Antibody variants against a DUF4254 domain-containing protein

The starting design is an antibody Fv that sits against helices and a connecting loop of a DUF4254 domain-containing protein from Actinomycetes. Nothing here was measured: all structures and effects on binding are computed predictions.

Target sequence: MSKTSEREAVMDRLWEEHLRATFPDRLRGAEPAGIEMVLLDAAIAGCVSTWQDNGGYLDNELLRILRKRIADLDQVLPLLTDTEELRYCWRLHRLAVHAADSGARLH

Starting design: VH: EVQLVQSGAEVKKPGSSVKVSCKASGYISTDGIVSWVRQAPGQGLEWMGEIDPKVGFTYYAQKFQGRVTITADESTSTAYMELSSLRSEDTAVYYCARLEFEDDTIETYWGQGTLVTVSS VL: NFMLTQPHSVSESPGKTVTISCTRSSGKIDWLFLQWYQQRPGSAPTTVIYRGDERPSGVPDRFSGSIDSSSNSASLTISGLKTEDEADYYCQSYDWSTDQFVFGGGTKLTVL

In silico complex, binder last:
Amino acid sequence: MSKTSEREAVMDRLWEEHLRATFPDRLRGAEPAGIEMVLLDAAIAGCVSTWQDNGGYLDNELLRILRKRIADLDQVLPLLTDTEELRYCWRLHRLAVHAADSGARLH
Amino acid sequence: EVQLVQSGAEVKKPGSSVKVSCKASGYISTDGIVSWVRQAPGQGLEWMGEIDPKVGFTYYAQKFQGRVTITADESTSTAYMELSSLRSEDTAVYYCARLEFEDDTIETYWGQGTLVTVSS
Amino acid sequence: NFMLTQPHSVSESPGKTVTISCTRSSGKIDWLFLQWYQQRPGSAPTTVIYRGDERPSGVPDRFSGSIDSSSNSASLTISGLKTEDEADYYCQSYDWSTDQFVFGGGTKLTVL
């Protein structure tokens, strides 16, 4: 049993938690640091969903997109003051970073 | 408020293993992170690794990779750190530290520490 | 991972103000998981600042935190120094790229 297989299983649990979470109402329509939070959420979710469908693989274009969105999250996270918003975005960030790291290793 | 209580001091021989527990009580966030941090006599704090108990993600400092195992039992709110192949250099106070999302705060709570002495 | 560099020691007289720096070696320092811990001799650490400038309940308001983006560093400032403030102080941050916490090397504060 490989550590990559275990990481994928744990990522699936984290992804399921993301899907069950309610998008924070105050972030709807919000643009902290000029970043549209609904679009940021959707873009990362799309990359993670593709990562799952492809057995942990992301091509170079998706990796570039995902890394850009991680940089966007890095700008947003310090601006959040509400604990619910922070929990949601921190989980999203962990999904993104781990998907990017895992996807890069399969290249 | 979160309170962390660790298991008692241990005296170990070189080559053996130690397992330290850290039980949380009070309000406990489901998104909290538990880190294990050690401090050798007269030295600073050294991060060993962490676990996200909700999903089971673990991350270890490279220095301890292969010797440290961090686990958690969410049903008892207890985290564990096991360090194997003990050496005299592993003599230290071992702390658990839990980052909690509590109301409008995001702060770290510390256990009281567990002295592990490794001697022949 | 990045490093957090603190001065090894600082000293100051009672009633005065001291500032302890915490400089991040690479990547931009941020507020979110920037914590400061006080450790008195023989005791476990306790949190005196979280999120870069917030105080836990029970921490006196003479403790304050700040970030200077131009020097990529955080600072813990203690005004009205008391002899009970003599302790080791550690900063901590989070490496978003590896999901790991990073500690500074610690600063011994002596109150003369």

Binder residues carry H: for the heavy chain or L: for the light chain, and target residues have no prefix. Numbering is sequential along each chain shown.

In the starting model, Trp90 is surrounded by H:Ile33, H:Leu99, H:Phe101, L:Phe33, L:Tyr94 and L:Trp96. Nearby Leu86 meets H:Phe101, H:Ile106 and L:Leu32. CDR-H2 lays H:Phe57 across Val10, Met11 and Leu14, and forms salt bridges from H:Asp52 to Arg94 and from H:Lys54 to Glu17. This design is the first lead, and each candidate is made from the current lead and compared with it.

Q: H:Phe101 rests against Thr83, Leu86, Arg87 and Trp90, while L:Arg51 grazes Thr81. Does H:F101Y + L:R51Y hurt predicted binding?

A: Yes, severely. The candidate has no reliable bound pose. An added hydroxyl may be hard to bury beside Leu86 and Trp90, but either mutation could be responsible.

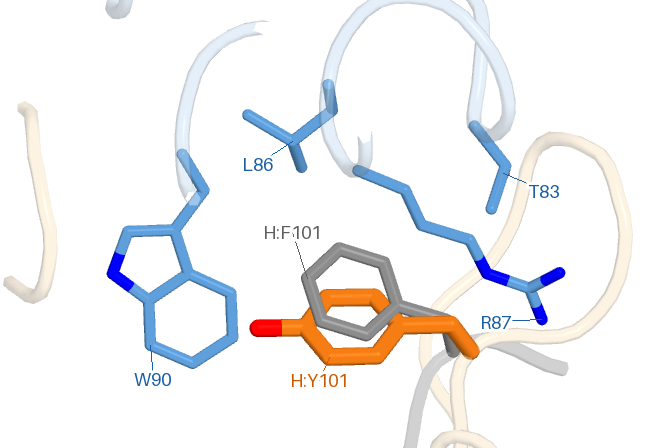
H:F101Y overlaid on the earlier pose beside Thr83, Leu86, Arg87 and Trp90, with the old side chain gray, the new one orange and target residues blue. The close-ups each come from a single predicted structure, whose polar contacts are dashed; the description keeps to bonds found in a majority of the models.

Q: L:Trp31, in CDR-L1, only brushes Pro78. Does L:W31R leave predicted affinity intact?

A: Predicted affinity actually increases, and this candidate becomes the current lead. The arginine makes no lasting contact itself, but L:Leu32 now reaches Leu80 and Thr81, and L:Trp96 meets Leu86 as H:Ile106 leaves it. Replacing a bulky ring at the rim with a flexible, polar side chain may let its neighbors settle closer.

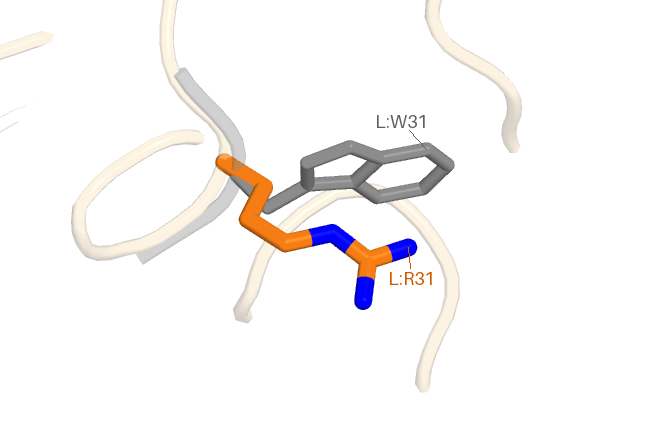
L:W31R with the old binder overlaid on the new pose, and no target residue near enough to draw.

Q: In the current lead, H:Asp31 of CDR-H1 lies against Arg87 and forms a salt bridge with it. Is modelled binding up, down or flat with H:D31E?

A: Flat, so the lead stays. Glutamate keeps the same contacts, suggesting that either acid can reach Arg87. Elsewhere H:Ile106 regains Leu86, while L:Leu32 loses Thr81 and L:Trp96 loses Pro78 and Leu86.

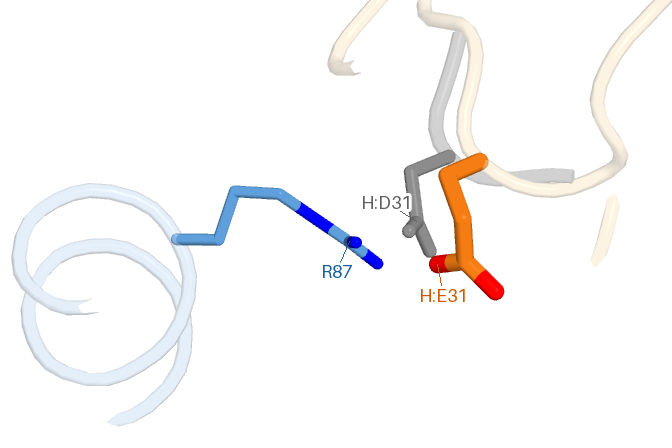
H:D31E beside Arg87.

Q: H:Lys54 pairs with Glu17, and H:Leu99 in CDR-H3 touches Trp90. Is H:K54S + H:L99P expected to bind better or worse than the current lead?

A: Far worse, with no dependable placement on the target. Serine cannot keep the salt bridge, and proline may distort the base of CDR-H3, but their effects cannot be separated here.

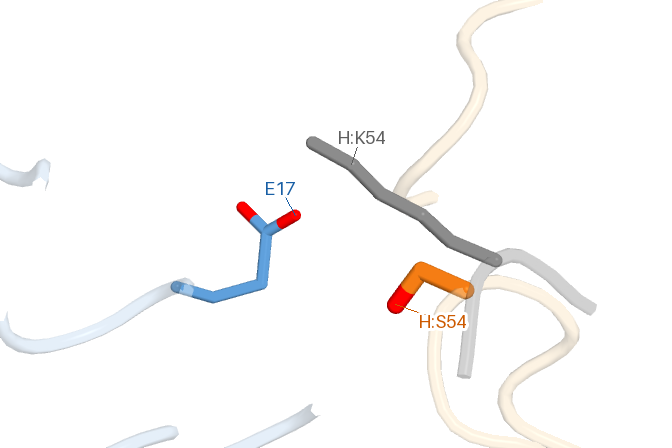
H:K54S overlaid on the earlier pose beside Glu17.

Q: H:Asp31 pairs with Arg87, while L:Tyr94 in CDR-L3 both packs against Trp90 and hydrogen-bonds to it. What is the expected binding outcome of H:D31I + L:Y94N?

A: Likely much impaired, and the model finds no convincing complex. The pair removes both a complementary charge and an aromatic wall beside Trp90, and either loss might account for the result.

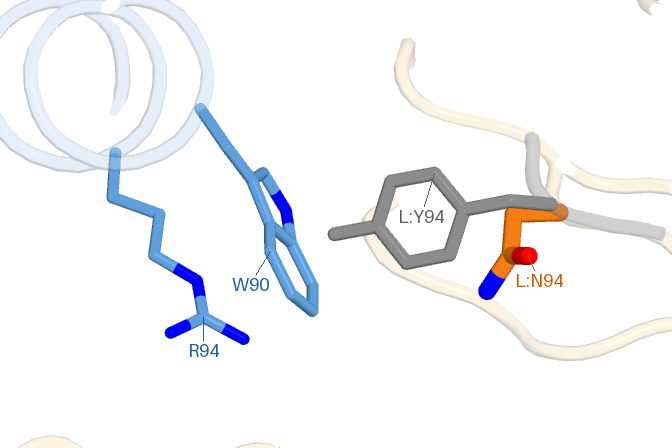
L:Y94N overlaid on the earlier pose beside Trp90 and Arg94.

Q: H:Asp52 makes only glancing contact with Arg94 in the current lead. Is H:D52F worth pursuing for binding?

A: No, it is predicted to bind far worse and has no trustworthy pose. A large nonpolar ring probably fits poorly where a small acid sat near a positive charge. A light contact does not mean there is room to spare.

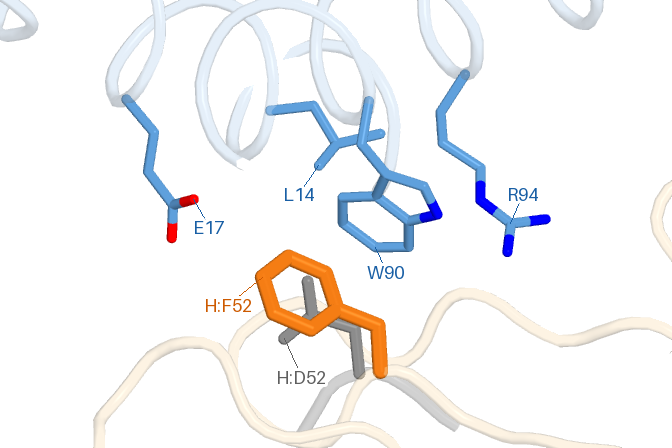
H:D52F among Leu14, Glu17, Trp90 and Arg94.

Q: H:Phe57 now lies on Val10, Leu14 and His98. Does H:F57L hurt predicted binding?

A: No, it helps greatly, and the mutation is carried forward. Leucine keeps those partners and adds Arg94, although L:Trp96 loses Pro78. A smaller, branched hydrophobic side chain seems to fit between these helices better than a flat ring.

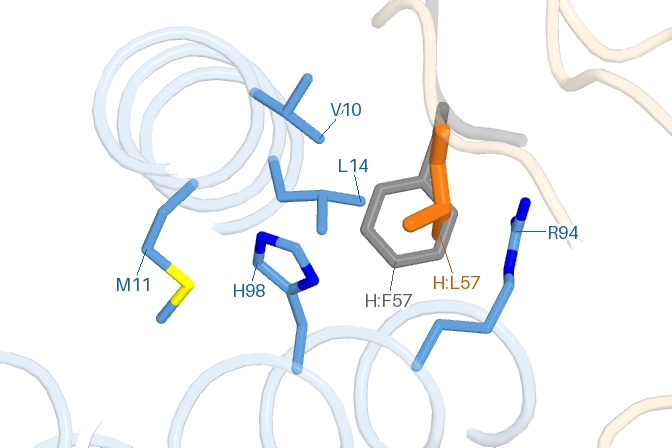
H:F57L among Val10, Met11, Leu14, Arg94 and His98.

Q: L:Phe33, in CDR-L1, sits against Leu86 and Trp90. Does L:F33Y leave computed affinity intact?

A: No, computed affinity drops sharply, and the binding pose becomes uncertain. The only addition is a hydroxyl, which suggests a snug, nonpolar site that tolerates extra bulk or polarity poorly.

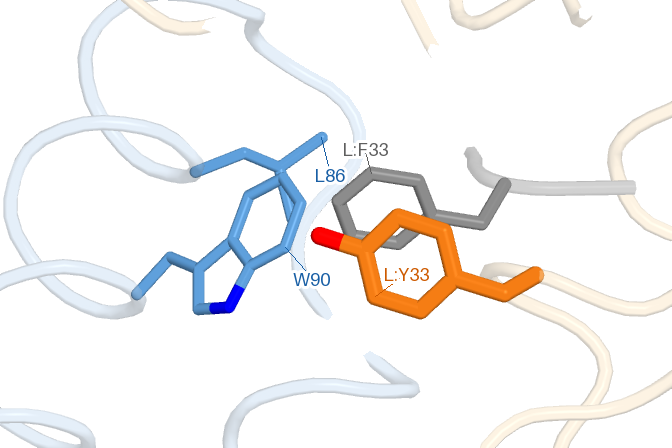
L:F33Y beside Leu86 and Trp90.

Q: H:Leu99 touches Trp90, and L:Phe33 touches both Leu86 and Trp90. Is predicted binding up, down or flat with H:L99V + L:F33R?

A: Far down, with no well-defined complex. Placing a charge where even tyrosine fared badly is a plausible cause, though the shorter valine may also cover Trp90 less well.

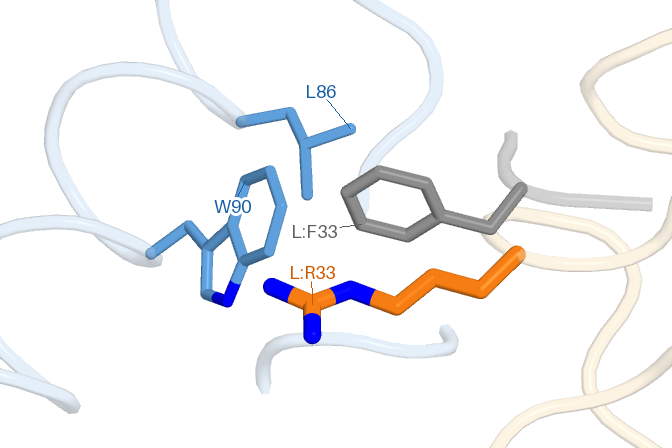
L:F33R overlaid on the earlier pose beside Leu86 and Trp90.

Q: H:Val55, in CDR-H2, nestles against Arg13 and Leu14 and makes a backbone hydrogen bond to Arg13. Does H:V55Q leave modelled binding better or worse than in the current lead?

A: Worse. Glutamine merely skims Arg13, Leu14 and nearby charged residues. Packing is also lost between H:Lys54 and Glu17, H:Leu57 and His98, and H:Leu99 and Trp90. Compact, nonpolar valine probably seats this loop in a way that a longer polar side chain cannot.

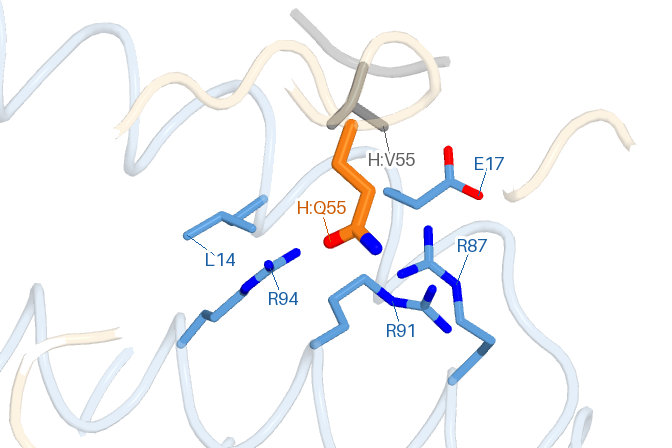
H:V55Q with the old binder overlaid on the new pose, near Leu14, Glu17, Arg87, Arg91 and Arg94.

Q: H:Ile106 in CDR-H3 contacts Thr83 and Leu86, and L:Phe101 in CDR-L3 contacts Trp90. What binding outcome is expected from H:I106L + L:F101W?

A: Likely improved, and both mutations enter the current lead. H:Leu106 keeps only Thr83, L:Trp101 stays on Trp90, and L:Leu32 gains Asp82. The larger ring may enclose Trp90 more fully, or leucine may ease the fit near Thr83, but neither mutation is tested alone.

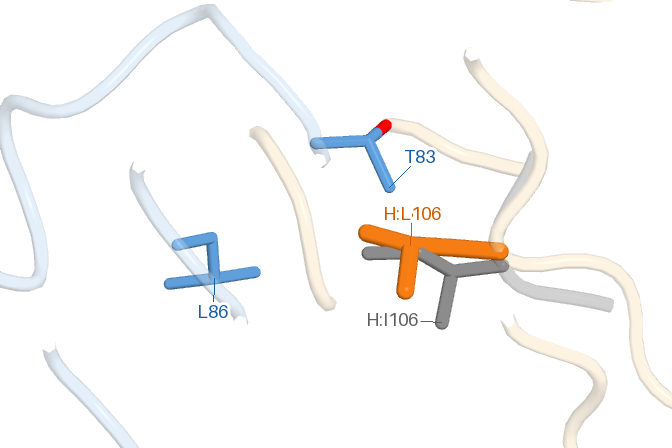
H:I106L beside Thr83 and Leu86.

Q: H:Glu50 in CDR-H2 forms a salt bridge with Arg94, and H:Leu99 leans on Trp90. Is H:E50Q + H:L99M worth pursuing for binding?

A: No, it is predicted to bind worse. Methionine still meets Trp90, but glutamine hardly reaches Arg94, and L:Tyr94 loses its hydrogen bond to that arginine. A new salt bridge from H:Asp52 to Arg94 and a hydrogen bond from H:Asp104 to the Thr83 backbone apparently do not compensate. The lost charge is a likely cause, although methionine may contribute.

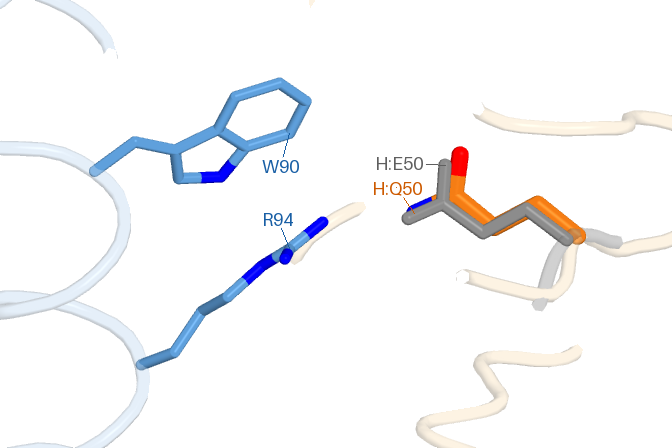
H:E50Q beside Trp90 and Arg94.

Q: H:Leu99 borders Trp90, while L:Leu32 lies along Leu80, Thr81, Asp82 and Leu86. Does H:L99P + L:L32F hurt modelled binding?

A: Yes, badly, and no credible pose emerges. Both candidates containing H:L99P fare very poorly, which casts suspicion on proline without isolating it. Phenylalanine could also crowd the target loop.

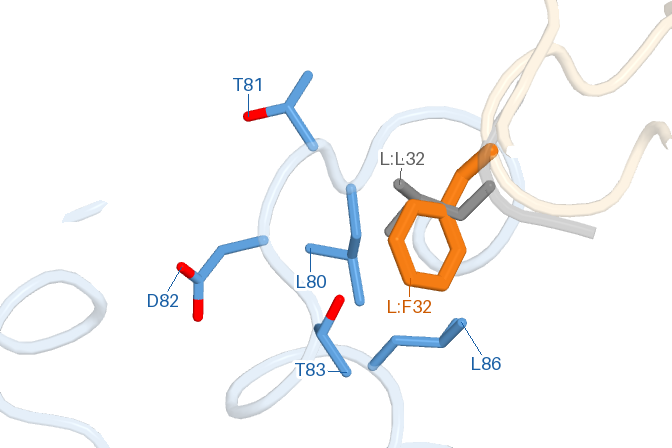
L:L32F overlaid on the earlier pose beside Leu80, Thr81, Asp82, Thr83 and Leu86.

Q: H:Ile33 in CDR-H1 touches Trp90, and L:Asp30 in CDR-L1 touches Pro78. Does H:I33V + L:D30E leave predicted affinity intact?

A: Yes, predicted affinity is about the same, and neither mutation is kept. Each new residue retains its partner, and H:Leu57 picks up contact with Leu14. These conservative swaps appear to preserve the chemistry that matters.

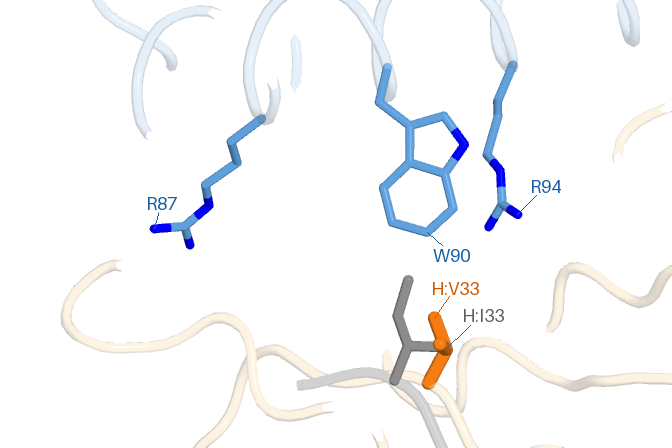
H:I33V beside Arg87, Trp90 and Arg94.

Q: H:Asp104, in CDR-H3, sits near the like charge of Asp82. Is computed binding up, down or flat with H:D104S?

A: Flat, so the aspartate stays. Serine removes the like-charge pairing and makes a backbone hydrogen bond to Thr83. H:Thr58 gains a backbone hydrogen bond to Arg7, but H:Leu99 comes off Trp90. The gains and the loss may cancel.

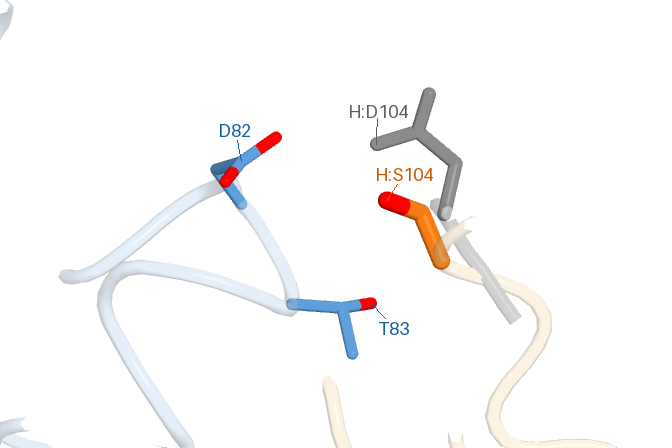
H:D104S beside Asp82 and Thr83.

Q: L:Phe33 still rests on Leu86 and Trp90. Is L:F33L predicted to bind better or worse than the current lead?

A: Better, and it becomes the current lead. Leucine keeps both partners. H:Asp52 gains a salt bridge to Arg94, H:Val55 reaches Glu17, and the backbones of L:Arg31 and Pro78 form a hydrogen bond. Lost are the H:Lys54 salt bridge to Glu17, H:Tyr59 packing against Arg94 and the L:Arg51 hydrogen bond to Thr83. Together with the tyrosine and arginine candidates, this suggests a tight site suited to a modestly sized nonpolar residue.

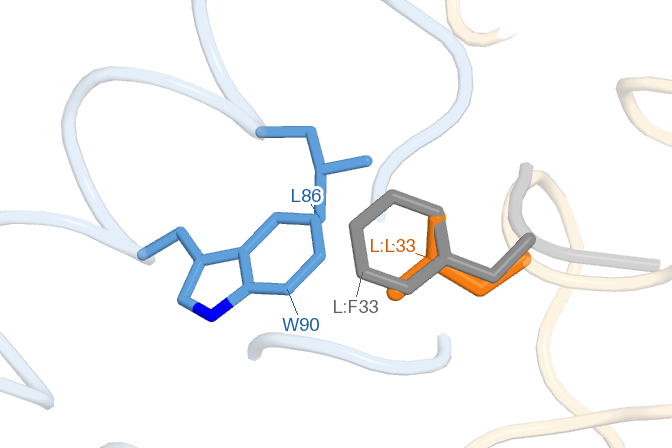
L:F33L beside Leu86 and Trp90.

Q: H:Ile33 now contacts Trp90 and Arg94. What is the expected binding outcome of H:I33F?

A: Likely comparable, so isoleucine is retained. The ring keeps those partners and adds Arg87, H:Asp52 switches its salt bridge from Arg94 to Arg87, and H:Lys54 regains Glu17. Meanwhile H:Leu57 loses Arg94 and L:Arg31 loses Leu79. Given the earlier valine result, this position seems to accept hydrophobic residues of varied size.

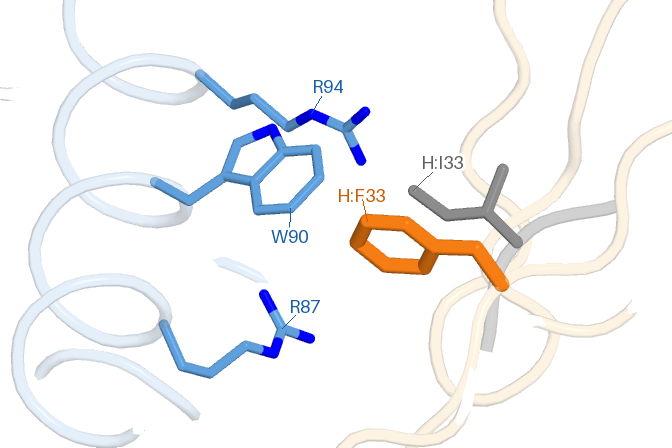
H:I33F beside Arg87, Trp90 and Arg94.

The best design overall carries H:F57L + H:I106L + L:W31R + L:F33L + L:F101W. It is predicted to bind far better than the starting design, and its interface is modelled with confidence.

Final design: VH: EVQLVQSGAEVKKPGSSVKVSCKASGYISTDGIVSWVRQAPGQGLEWMGEIDPKVGLTYYAQKFQGRVTITADESTSTAYMELSSLRSEDTAVYYCARLEFEDDTLETYWGQGTLVTVSS VL: NFMLTQPHSVSESPGKTVTISCTRSSGKIDRLLLQWYQQRPGSAPTTVIYRGDERPSGVPDRFSGSIDSSSNSASLTISGLKTEDEADYYCQSYDWSTDQWVFGGGTKLTVL

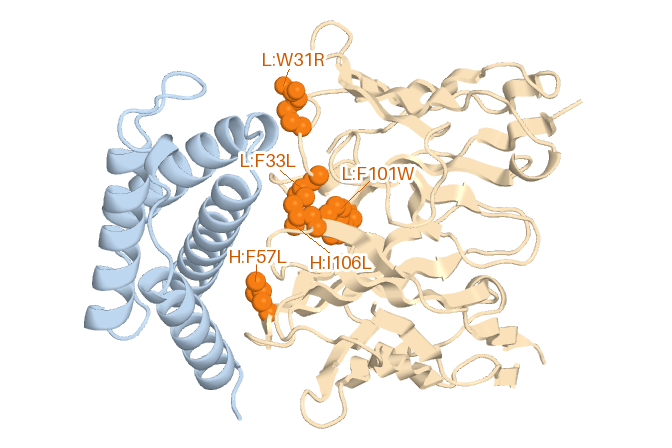
The whole final complex, with the target pale blue, the binder pale orange and side chains that differ from the start as orange spheres.

The predictions favor a largely nonpolar enclosure around Trp90 and Leu86, built from H:Ile33, H:Leu99, H:Phe101, L:Leu33, L:Trp96 and L:Trp101. Fit seems to matter more than bulk: leucine beats phenylalanine both at L:33 and at H:57, near Val10 and Arg94, whereas H:33 is forgiving about size. Compact H:Val55 suits the patch at Arg13 and Leu14. L:Leu32 follows the target loop, and beside it arginine is preferred to tryptophan at L:31. H:Leu106 and L:Trp101 are supported only as a pair.

Around this core, the models favor acids facing the target's arginines: H:Glu50 and H:Asp52 at Arg94, and either aspartate or glutamate at H:31 for Arg87. They argue most directly against tyrosine at L:33, phenylalanine at H:52 and glutamine at H:55. Paired mutations give less certain warnings against proline at H:99, a charge at L:33, tyrosine at H:101, extra bulk at L:32, and giving up H:Glu50 or L:Tyr94.